# A helical minibinder against an acidic surface of a Cellulosimicrobium protein

A surface that mixes exposed hydrocarbon with many carboxylates poses a double problem. A binder must cover the nonpolar patches without stripping water from charged groups for which it offers no partner. The site studied here, on the Rho termination factor N-terminal domain-containing protein of Cellulosimicrobium cellulans, was of this kind.

Target sequence: MGIGMLRRHYPERNVAAFPHGVPDESWKVDQLRAFARAHNVDLKGATKKADILSALAAAKPDPVPFDPGEHEPAEVLEYLTGLDDTDADAHDAEVARVVEAERVGKNRAEVLELIEGTPAD

Starting minibinder, 65 residues: QQKKKKLAKKIIKIYKRYKRYKRFIKLIIKLLKKSKKSGNEKEQKILKKAYKKMVNKLIRLLKQQ

Here is the predicted structure of the unmutated complex.
């Protein structure tokens, strides 16, 4: 009987790797590392939270865009309806970006119906 | 002549926003029906707030004529 769990695959899926927003001390170390990977920030071997936060602050990466794949359809719709629409072009661009990210990701019908709302031809 | 073209552009932009808001409202209603069947109270609260926001946006848009 082997002791190794080398090839055992957990059935549990990965959840959202890090919270929406800007990294701060309330994030867990694993979440901070995932944020750094998403933004190609070199942590230079930092392992402690304070060191990781310092490296992230020094790199000043852009905020992570809203990712619909990390959210339920109702949460995606909440985000989109809460967007400032004073500038209609900017609003439409963000809606299109989110819907396209959904399209190449989970491709859920409840979110994709917003694509058909694009003023097309 | 120039004033008619500017007015037409404004009307087209308002119509696009009107169509977008109506589509959001339709989707919110669809998801509300699903969340009521599943009994997801947190989702229902989220969707009710979004519905109120979109209805208010639509009313505001129609008043700005």
């Amino acid at each position: 009987m082997g002791i190794g769990m080398l090839r055992r695959h957990y059935p549990e899926r990965n959840v959202a790797a890090f919270p929406h927003g800007v990294p701060d001390e309330s994030w867990k170390v694993d979440q901070l590392r995932a944020f750094a990977r998403a933004h190609n920030v070199d942590l230079k071997g930092a392992t402690k939270k304070a060191d990781i936060l310092s490296a992230l602050a020094a790199a000043k990466p852009d905020p992570v865009p809203f990712d619909p794949g990390e959210h339920e359809p109702a949460e995606v719709l909440e985000y989109l309806t809460g967007l400032d629409d004073t500038d209609a072009d900017a609003h439409d661009a963000e809606v299109a970006r989110v819907v396209e990210a959904e399209r190449v990701g989970k491709n859920r019908a409840e979110v994709l119906e917003l694509i058909e709302g694009t003023p097309a031809d | 002549q120039q004033k008619k073209k500017k007015l037409a552009k404004k009307i087209i932009k308002i119509y696009k926003r009107y169509k977008r808001y109506k589509r959001f409202i339709k989707l919110i209603i669809k998801l509300l029906k699903k969340s009521k069947k599943s009994g997801n109270e947190k989702e229902q609260k989220i969707l009710k707030k979004a519905y109120k926001k979109m209805v208010n946006k639509l009313i505001r848009l129609l008043k700005q004529q």

All structures described here, and all gains, losses and neutral effects, were computational estimates rather than measurements.

The binder met the site with two helices. On helix 1, F24, L27 and I28 together covered the target's L77, L80 and L114. To one side, binder R17 and R20 formed salt bridges with target D85 and D92; to the other, binder K30 and K34 paired with target E113 and E110. Helix 2 lay along the target's A74, E78 and T81. Every replacement below was made in the binder, starting from the best design so far.

## L27R and K30Y

With L27R and K30Y, the binder was predicted to hold the target less firmly than the starting design did. On helix 1, L27 had rested against target E113 and L114, while K30 paired with that same glutamate. The variant could not be placed reliably, so its contacts were unknown. Putting a charge beside a leucine while removing a salt bridge was a plausible cause. The pair was dropped.

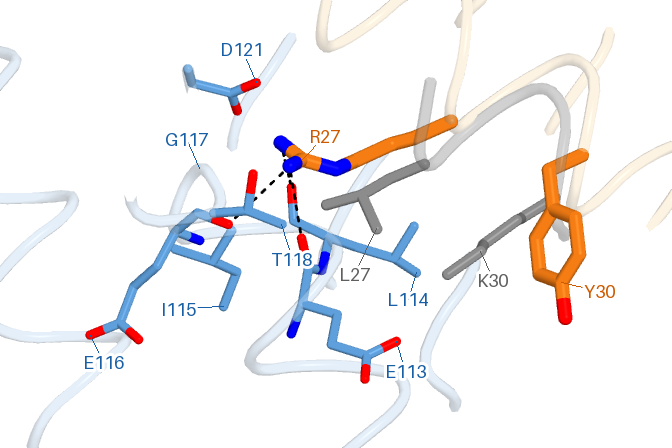
L27R and K30Y near target E113 and L114, with old side chains in gray, new ones in orange and target residues in blue. These views use one predicted model apiece and draw its polar contacts as dashes; the text goes by what most predictions agree on, which may be fewer bonds.

## E43F and A50S

Modelled binding after E43F and A50S deteriorated, and the starting design was retained. On helix 2, E43 had touched target A74, and A50 had touched target T81. No dependable arrangement emerged for the variant. The phenyl ring may have been too bulky, or the serine hydroxyl costly to bury, but the two effects could not be separated.

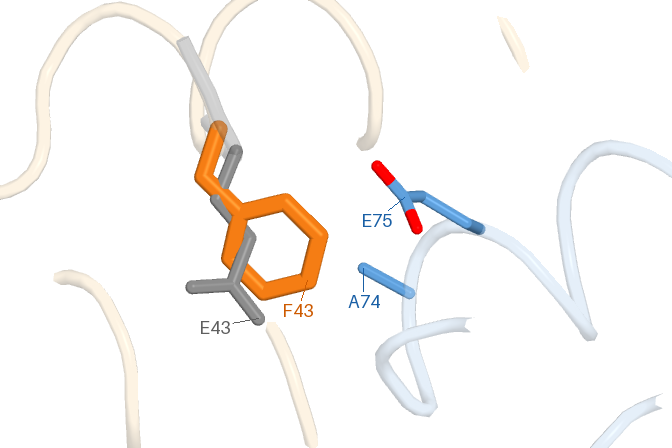
E43F beside target A74 and E75, with the variant laid onto the earlier design's pose.

## R20F, F24N and A50I

Taken together, R20F, F24N and A50I appeared to disfavor predicted binding strongly, and they were discarded. Binder R20 had hydrogen-bonded to target H91 and paired with D92. Binder F24 had covered target L77, L80, T81 and L114, with binder A50 also meeting T81. The new complex was too uncertain to interpret, although losing both a charge pair and a central hydrophobic ring offered a likely explanation.

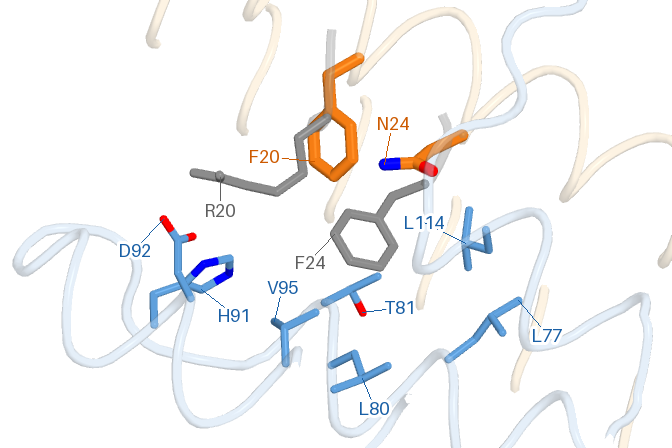
F24N and R20F among target L77, L80, T81, H91 and D92.

## R23F and M54E

The R23F and M54E variant was computed to be a far worse binder than the best design so far, which stayed unchanged. Binder R23 had lain against target E116, and binder M54 against target T81. The variant had no well-defined position on the target. Both replacements lowered the binder's net positive charge, which may have mattered opposite so acidic a surface.

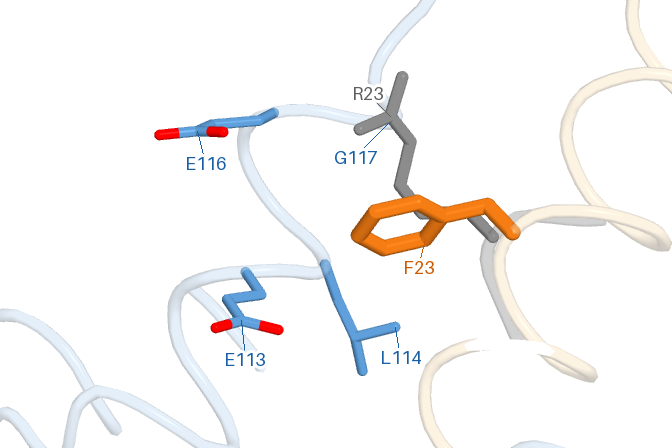
R23F near target E113, L114 and E116, with the variant superimposed on the earlier design's pose.

## R23L and F24Y

With R23L and F24Y, the binder was expected to hold the target about as firmly as before. Binder L23 only grazed target E113 and L114, whereas the arginine had met E116. Binder Y24 kept target T81 and L114 but gave up L77 and L80, and binder K57 stopped packing against target D85. These sparser contacts did not explain the even result. Neither replacement was kept.

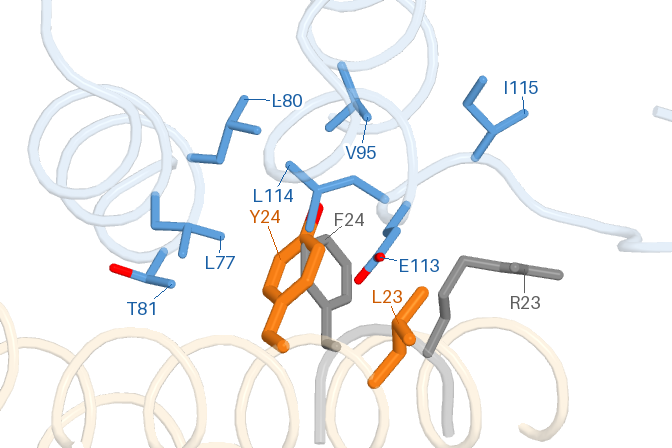
F24Y and R23L beside target L77, L80, T81, E113 and L114.

## K30L, L31R and K34R

After K30L, L31R and K34R, predicted binding weakened, and the set was left behind. Binder K30 and K34 had paired with target E113 and E110, while binder L31 leaned on the latter. No trustworthy placement was obtained. Because net charge was preserved, the result suggested that the arrangement of charged and nonpolar groups along helix 1 mattered.

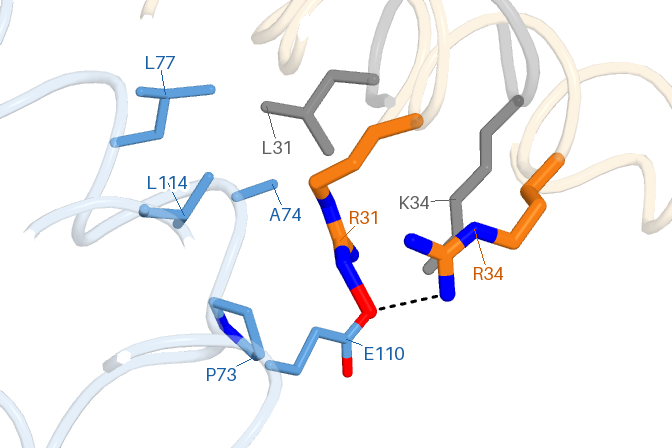
L31R and K34R near target P73, A74, L77, E110 and L114.

## R23F and L27A

As a pair, R23F and L27A appeared to favor binding in the model. Binder F23 exchanged the arginine's contact with target E116 for L114, I115 and G117. The small binder A27 kept target L114 and met L77 in place of E113. Binder L31 also reached target A74, although target D85 lost its salt bridge to binder R17 and its packing with K57.

The ring probably suited the nonpolar end of the target helix, and alanine may have allowed a closer approach. R23F had fared badly alongside M54E, so its companion evidently mattered. This variant became the best design so far.

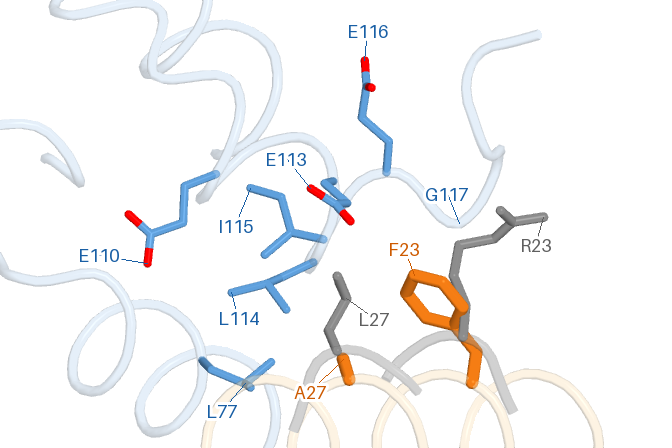
R23F and L27A against target L77, L114, I115 and G117.

## F24Y and E43D

The F24Y and E43D variant was predicted to be about as good a binder as the best design so far. Binder Y24 retained target T81 and traded L77 and L80 for T118, while binder D43 still touched target A74. Binder K42 gained a salt bridge to target E75, but binder R17 lost its hydrogen bond to the backbone of target D85. Gains and losses may have cancelled, and the pair was not adopted.

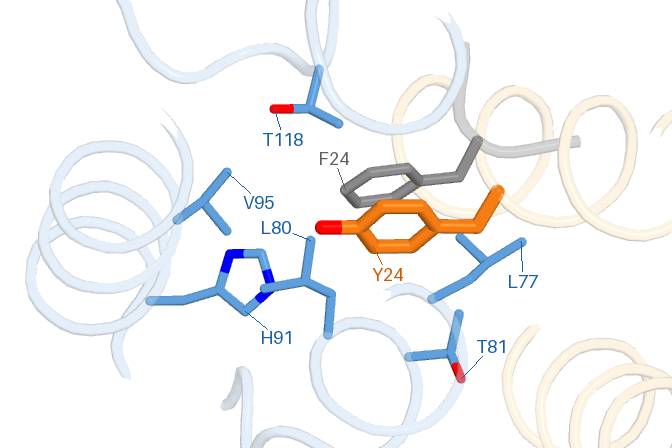
F24Y among target L77, L80, T81, H91 and T118.

## K16R and A50I

With K16R and A50I, the modelled binder held the target more firmly. K16, on helix 1, had made no lasting contact, whereas R16 lay against target A88 and formed salt bridges with D89 and D92. Arginine's broad guanidinium group is well suited to spanning neighboring carboxylates.

On helix 2, A50 had by now only brushed target T81; the larger I50 reached target L77 and E78. Target L77 gained binder L31 while losing F24 and I28. Binder K49 paired with target E78, and binder K57 lost its hydrogen bond to the target T81 backbone. Either replacement could have supplied the benefit, and both were carried forward.

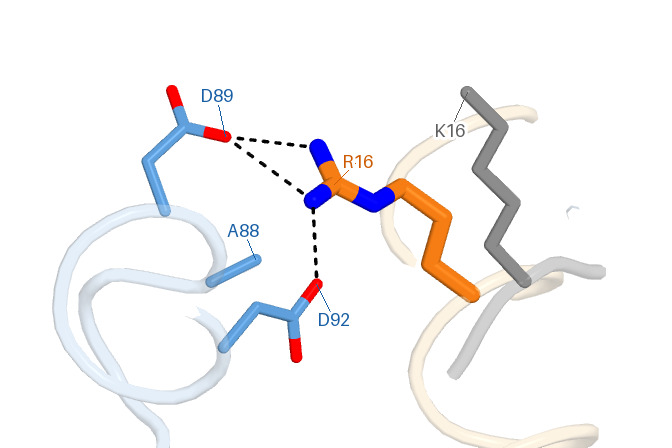
K16R beside target A88, D89 and D92.

## F24L and L31I

Computed binding after F24L and L31I deteriorated sharply. Binder F24 had pressed against target L80 and T81, but L24 merely skimmed L77 and T81. Binder L31 had spanned target P73, A74, L77 and L114, of which I31 kept only L114. The salt bridge from binder K57 to target D85 also disappeared. Both new side chains were hydrophobic, so the fault probably lay in shape: leucine lacks the ring's breadth, and isoleucine branches closer to the backbone. Neither was retained.

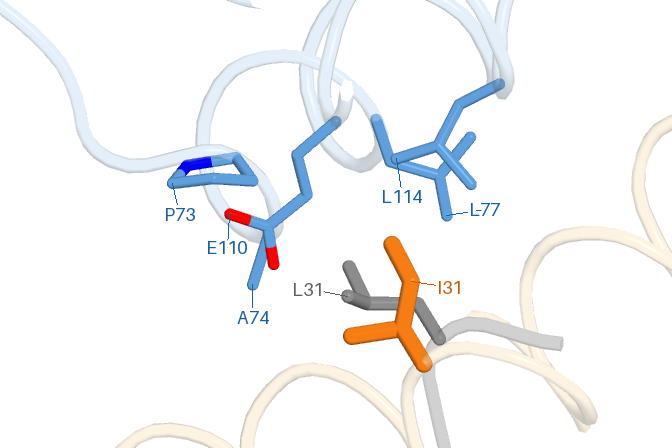
L31I near target P73, A74, L77 and L114.

## K3H, F24Y, S38K and Q44M

In combination, K3H, F24Y, S38K and Q44M appeared to favor predicted binding, and all were kept. Binder Y24 preserved the packing on target L80 and T81, and added both packing and a hydrogen bond with H91, which lost its hydrogen bond to binder R20. Binder K38 formed a salt bridge with target E110, where serine had had no stable partner. Binder positions 3 and 44 made no persistent contact before or after.

The earlier tyrosine variants, both neutral, had lacked the H91 bond. Tyrosine's value may therefore have depended on its surroundings, or the gain may have come from elsewhere, such as K38.

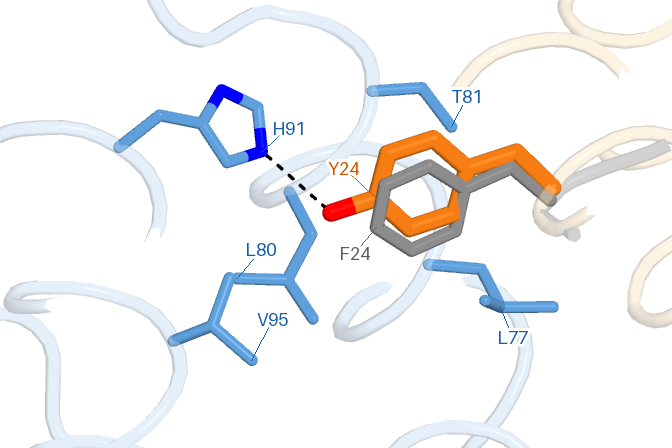
F24Y beside target L80, T81 and H91.

## K19E, K34R, K49A and I50W

The variant carrying K19E, K34R, K49A and I50W was modelled as a far worse binder than the best design so far and was set aside. Binder E19 lost the lysine's contact with target P119, and binder A49 could not pair with target E78. Binder R34 kept the salt bridge that K34 by then made with target E113.

Binder W50 added target T81 to L77 and E78, but the binder shifted, and its K38 parted from target E110. The bulky indole may have displaced the helices, while the reduced positive charge probably added to the cost.

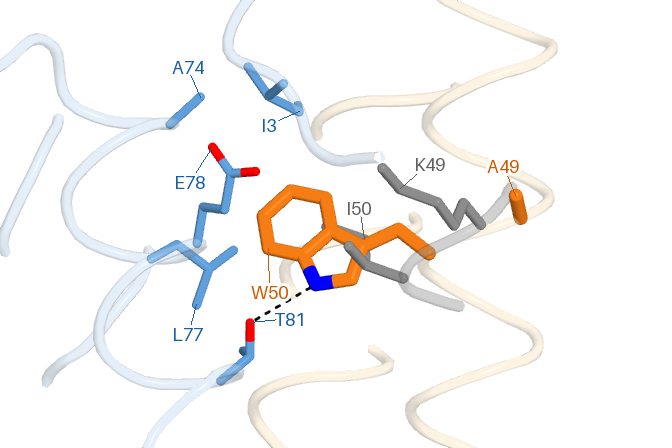
I50W and K49A near target L77, E78 and T81, with the old binder laid onto the new pose.

## R16Y, A27Q and I50Y

With R16Y, A27Q and I50Y, the binder was predicted to hold the target much less firmly. Its position was uncertain, leaving only the old contacts as a guide. Tyrosine could not reproduce the salt bridges of binder R16 to target D89 and D92. Binder A27 and I50 had both lain against target L77, where larger, more polar side chains may have fitted poorly. None was carried forward.

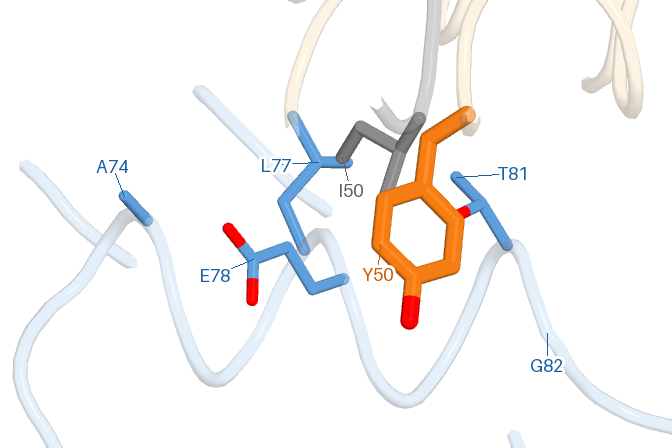
I50Y beside target L77, E78 and T81.

## K30R, K34R, K38H and I46Y

After K30R, K34R, K38H and I46Y, expected binding fell steeply, and the variant was dropped. Binder K30 had paired with target E113 and packed against L114; R30 made only a hydrogen bond to the E113 backbone. Binder R34 kept its salt bridge, but H38, probably uncharged, lost target E110.

Binder Y46 retained target A74 and E78, adding contact with E75 and a hydrogen bond to E78. Meanwhile, binder Y24 left target H91 and binder A27 left target L77. The losses along helix 1 apparently outweighed the gains.

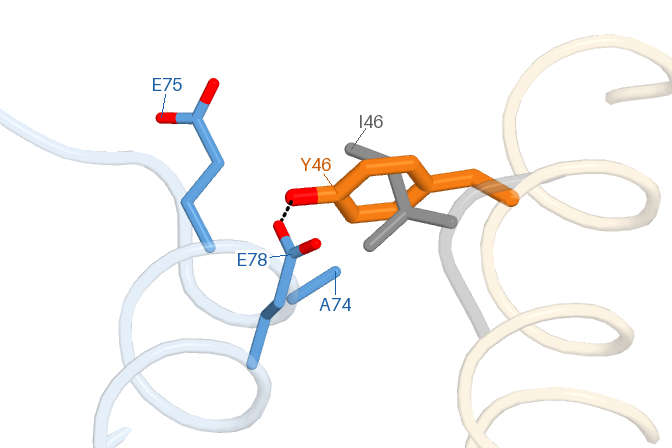
I46Y against target A74, E75 and E78.

## K19V, I28Q, K34R and L47H

Taken as a group, K19V, I28Q, K34R and L47H appeared to disfavor computed binding heavily, and they were not kept. Binder V19 no longer reached target P119. Binder Q28, like the isoleucine, made only glancing contact with target L77, while binder R34 and H47 preserved contacts with target E113 and A74, respectively.

Binder Y24, however, lost target L80 and H91 and met L114 instead. Polar groups at positions 28 and 47 may have disturbed the binder's own packing, but the contacts did not establish a cause.

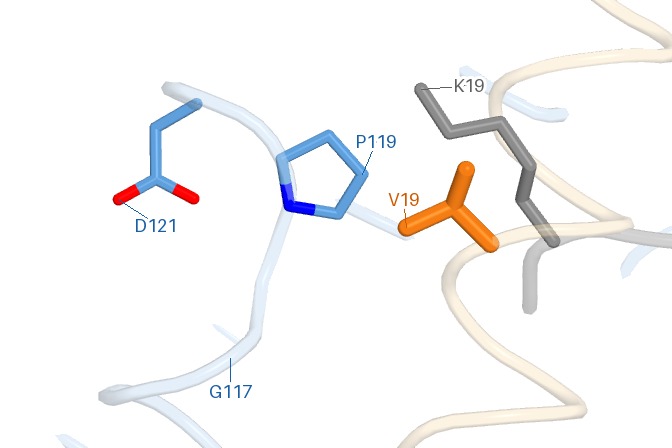
K19V near target G117, P119 and D121.

## E43S, M54Q and Q64S

The E43S, M54Q and Q64S variant was predicted to be a better binder than the best design so far and was adopted. Local contacts on helix 2 explained little: S43 touched target A74 more lightly than glutamate had, Q54 met target T81 as methionine had, and position 64 stayed without a steady partner.

Elsewhere, binder R17 and K42 gained salt bridges to target D85 and E75, and binder L31 regained target L77. Removing a carboxylate may have eased repulsion from the acidic site, although no variant tested that alone.

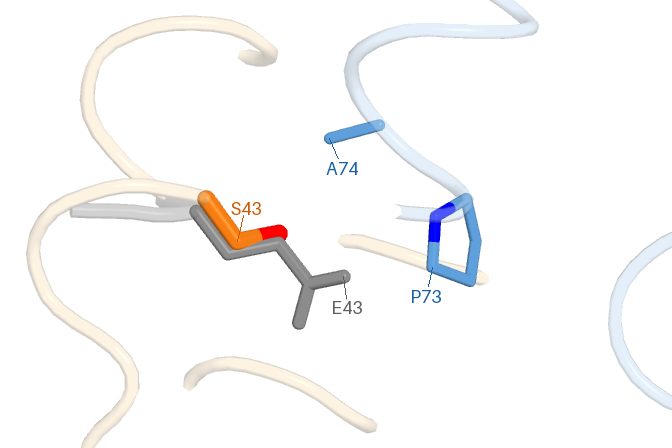
E43S beside target P73 and A74.

## The resulting design

This last variant was the best overall, with predicted binding far better than at the start. It carried K3H, K16R, R23F, F24Y, L27A, S38K, E43S, Q44M, A50I, M54Q and Q64S.

Final sequence: QQHKKKLAKKIIKIYRRYKRYKFYIKAIIKLLKKSKKKGNEKSMKILKKIYKKQVNKLIRLLKSQ

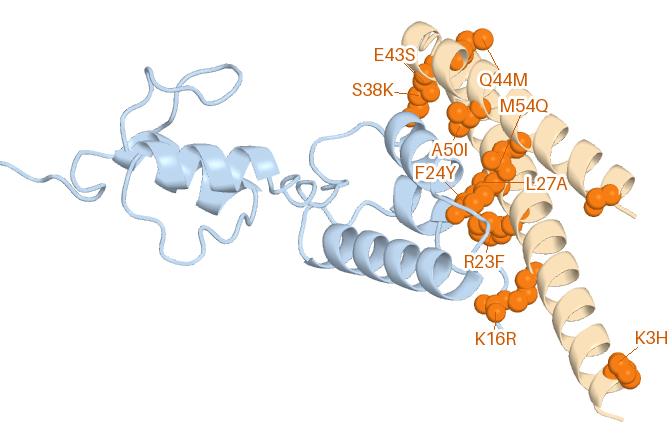
The whole final complex, with the target in pale blue, the binder in pale orange and side chains that differ from the start as orange spheres.

## What the target asked of a binder

The predictions favored a closely fitted nonpolar center. Aromatic rings served at binder position 23, over target I115 and the G117 to P119 loop, and at position 24, against target L80, T81 and H91. Around target L77, the favored binder had a small alanine at 27, leucine at 31 and isoleucine at 50, with its I46 and L47 covering target A74.

At the rim, the predictions favored positive side chains facing the target's carboxylates: arginines at binder positions 16, 17 and 20 for D85, D89 and D92; lysines at 30, 34 and 38 for E110 and E113; and lysines at 42, 49 and 57 for E75, E78 and D85. Neutral polar residues suited binder positions 43 and 54.

Because replacements always came in groups, these individual preferences remained inferences. With that caution, the predictions argued against adding acidic residues, removing the rim's salt bridges, giving up the ring at 24, replacing leucine at 31, or placing a long polar side chain at 27 or a bulky aromatic at 50.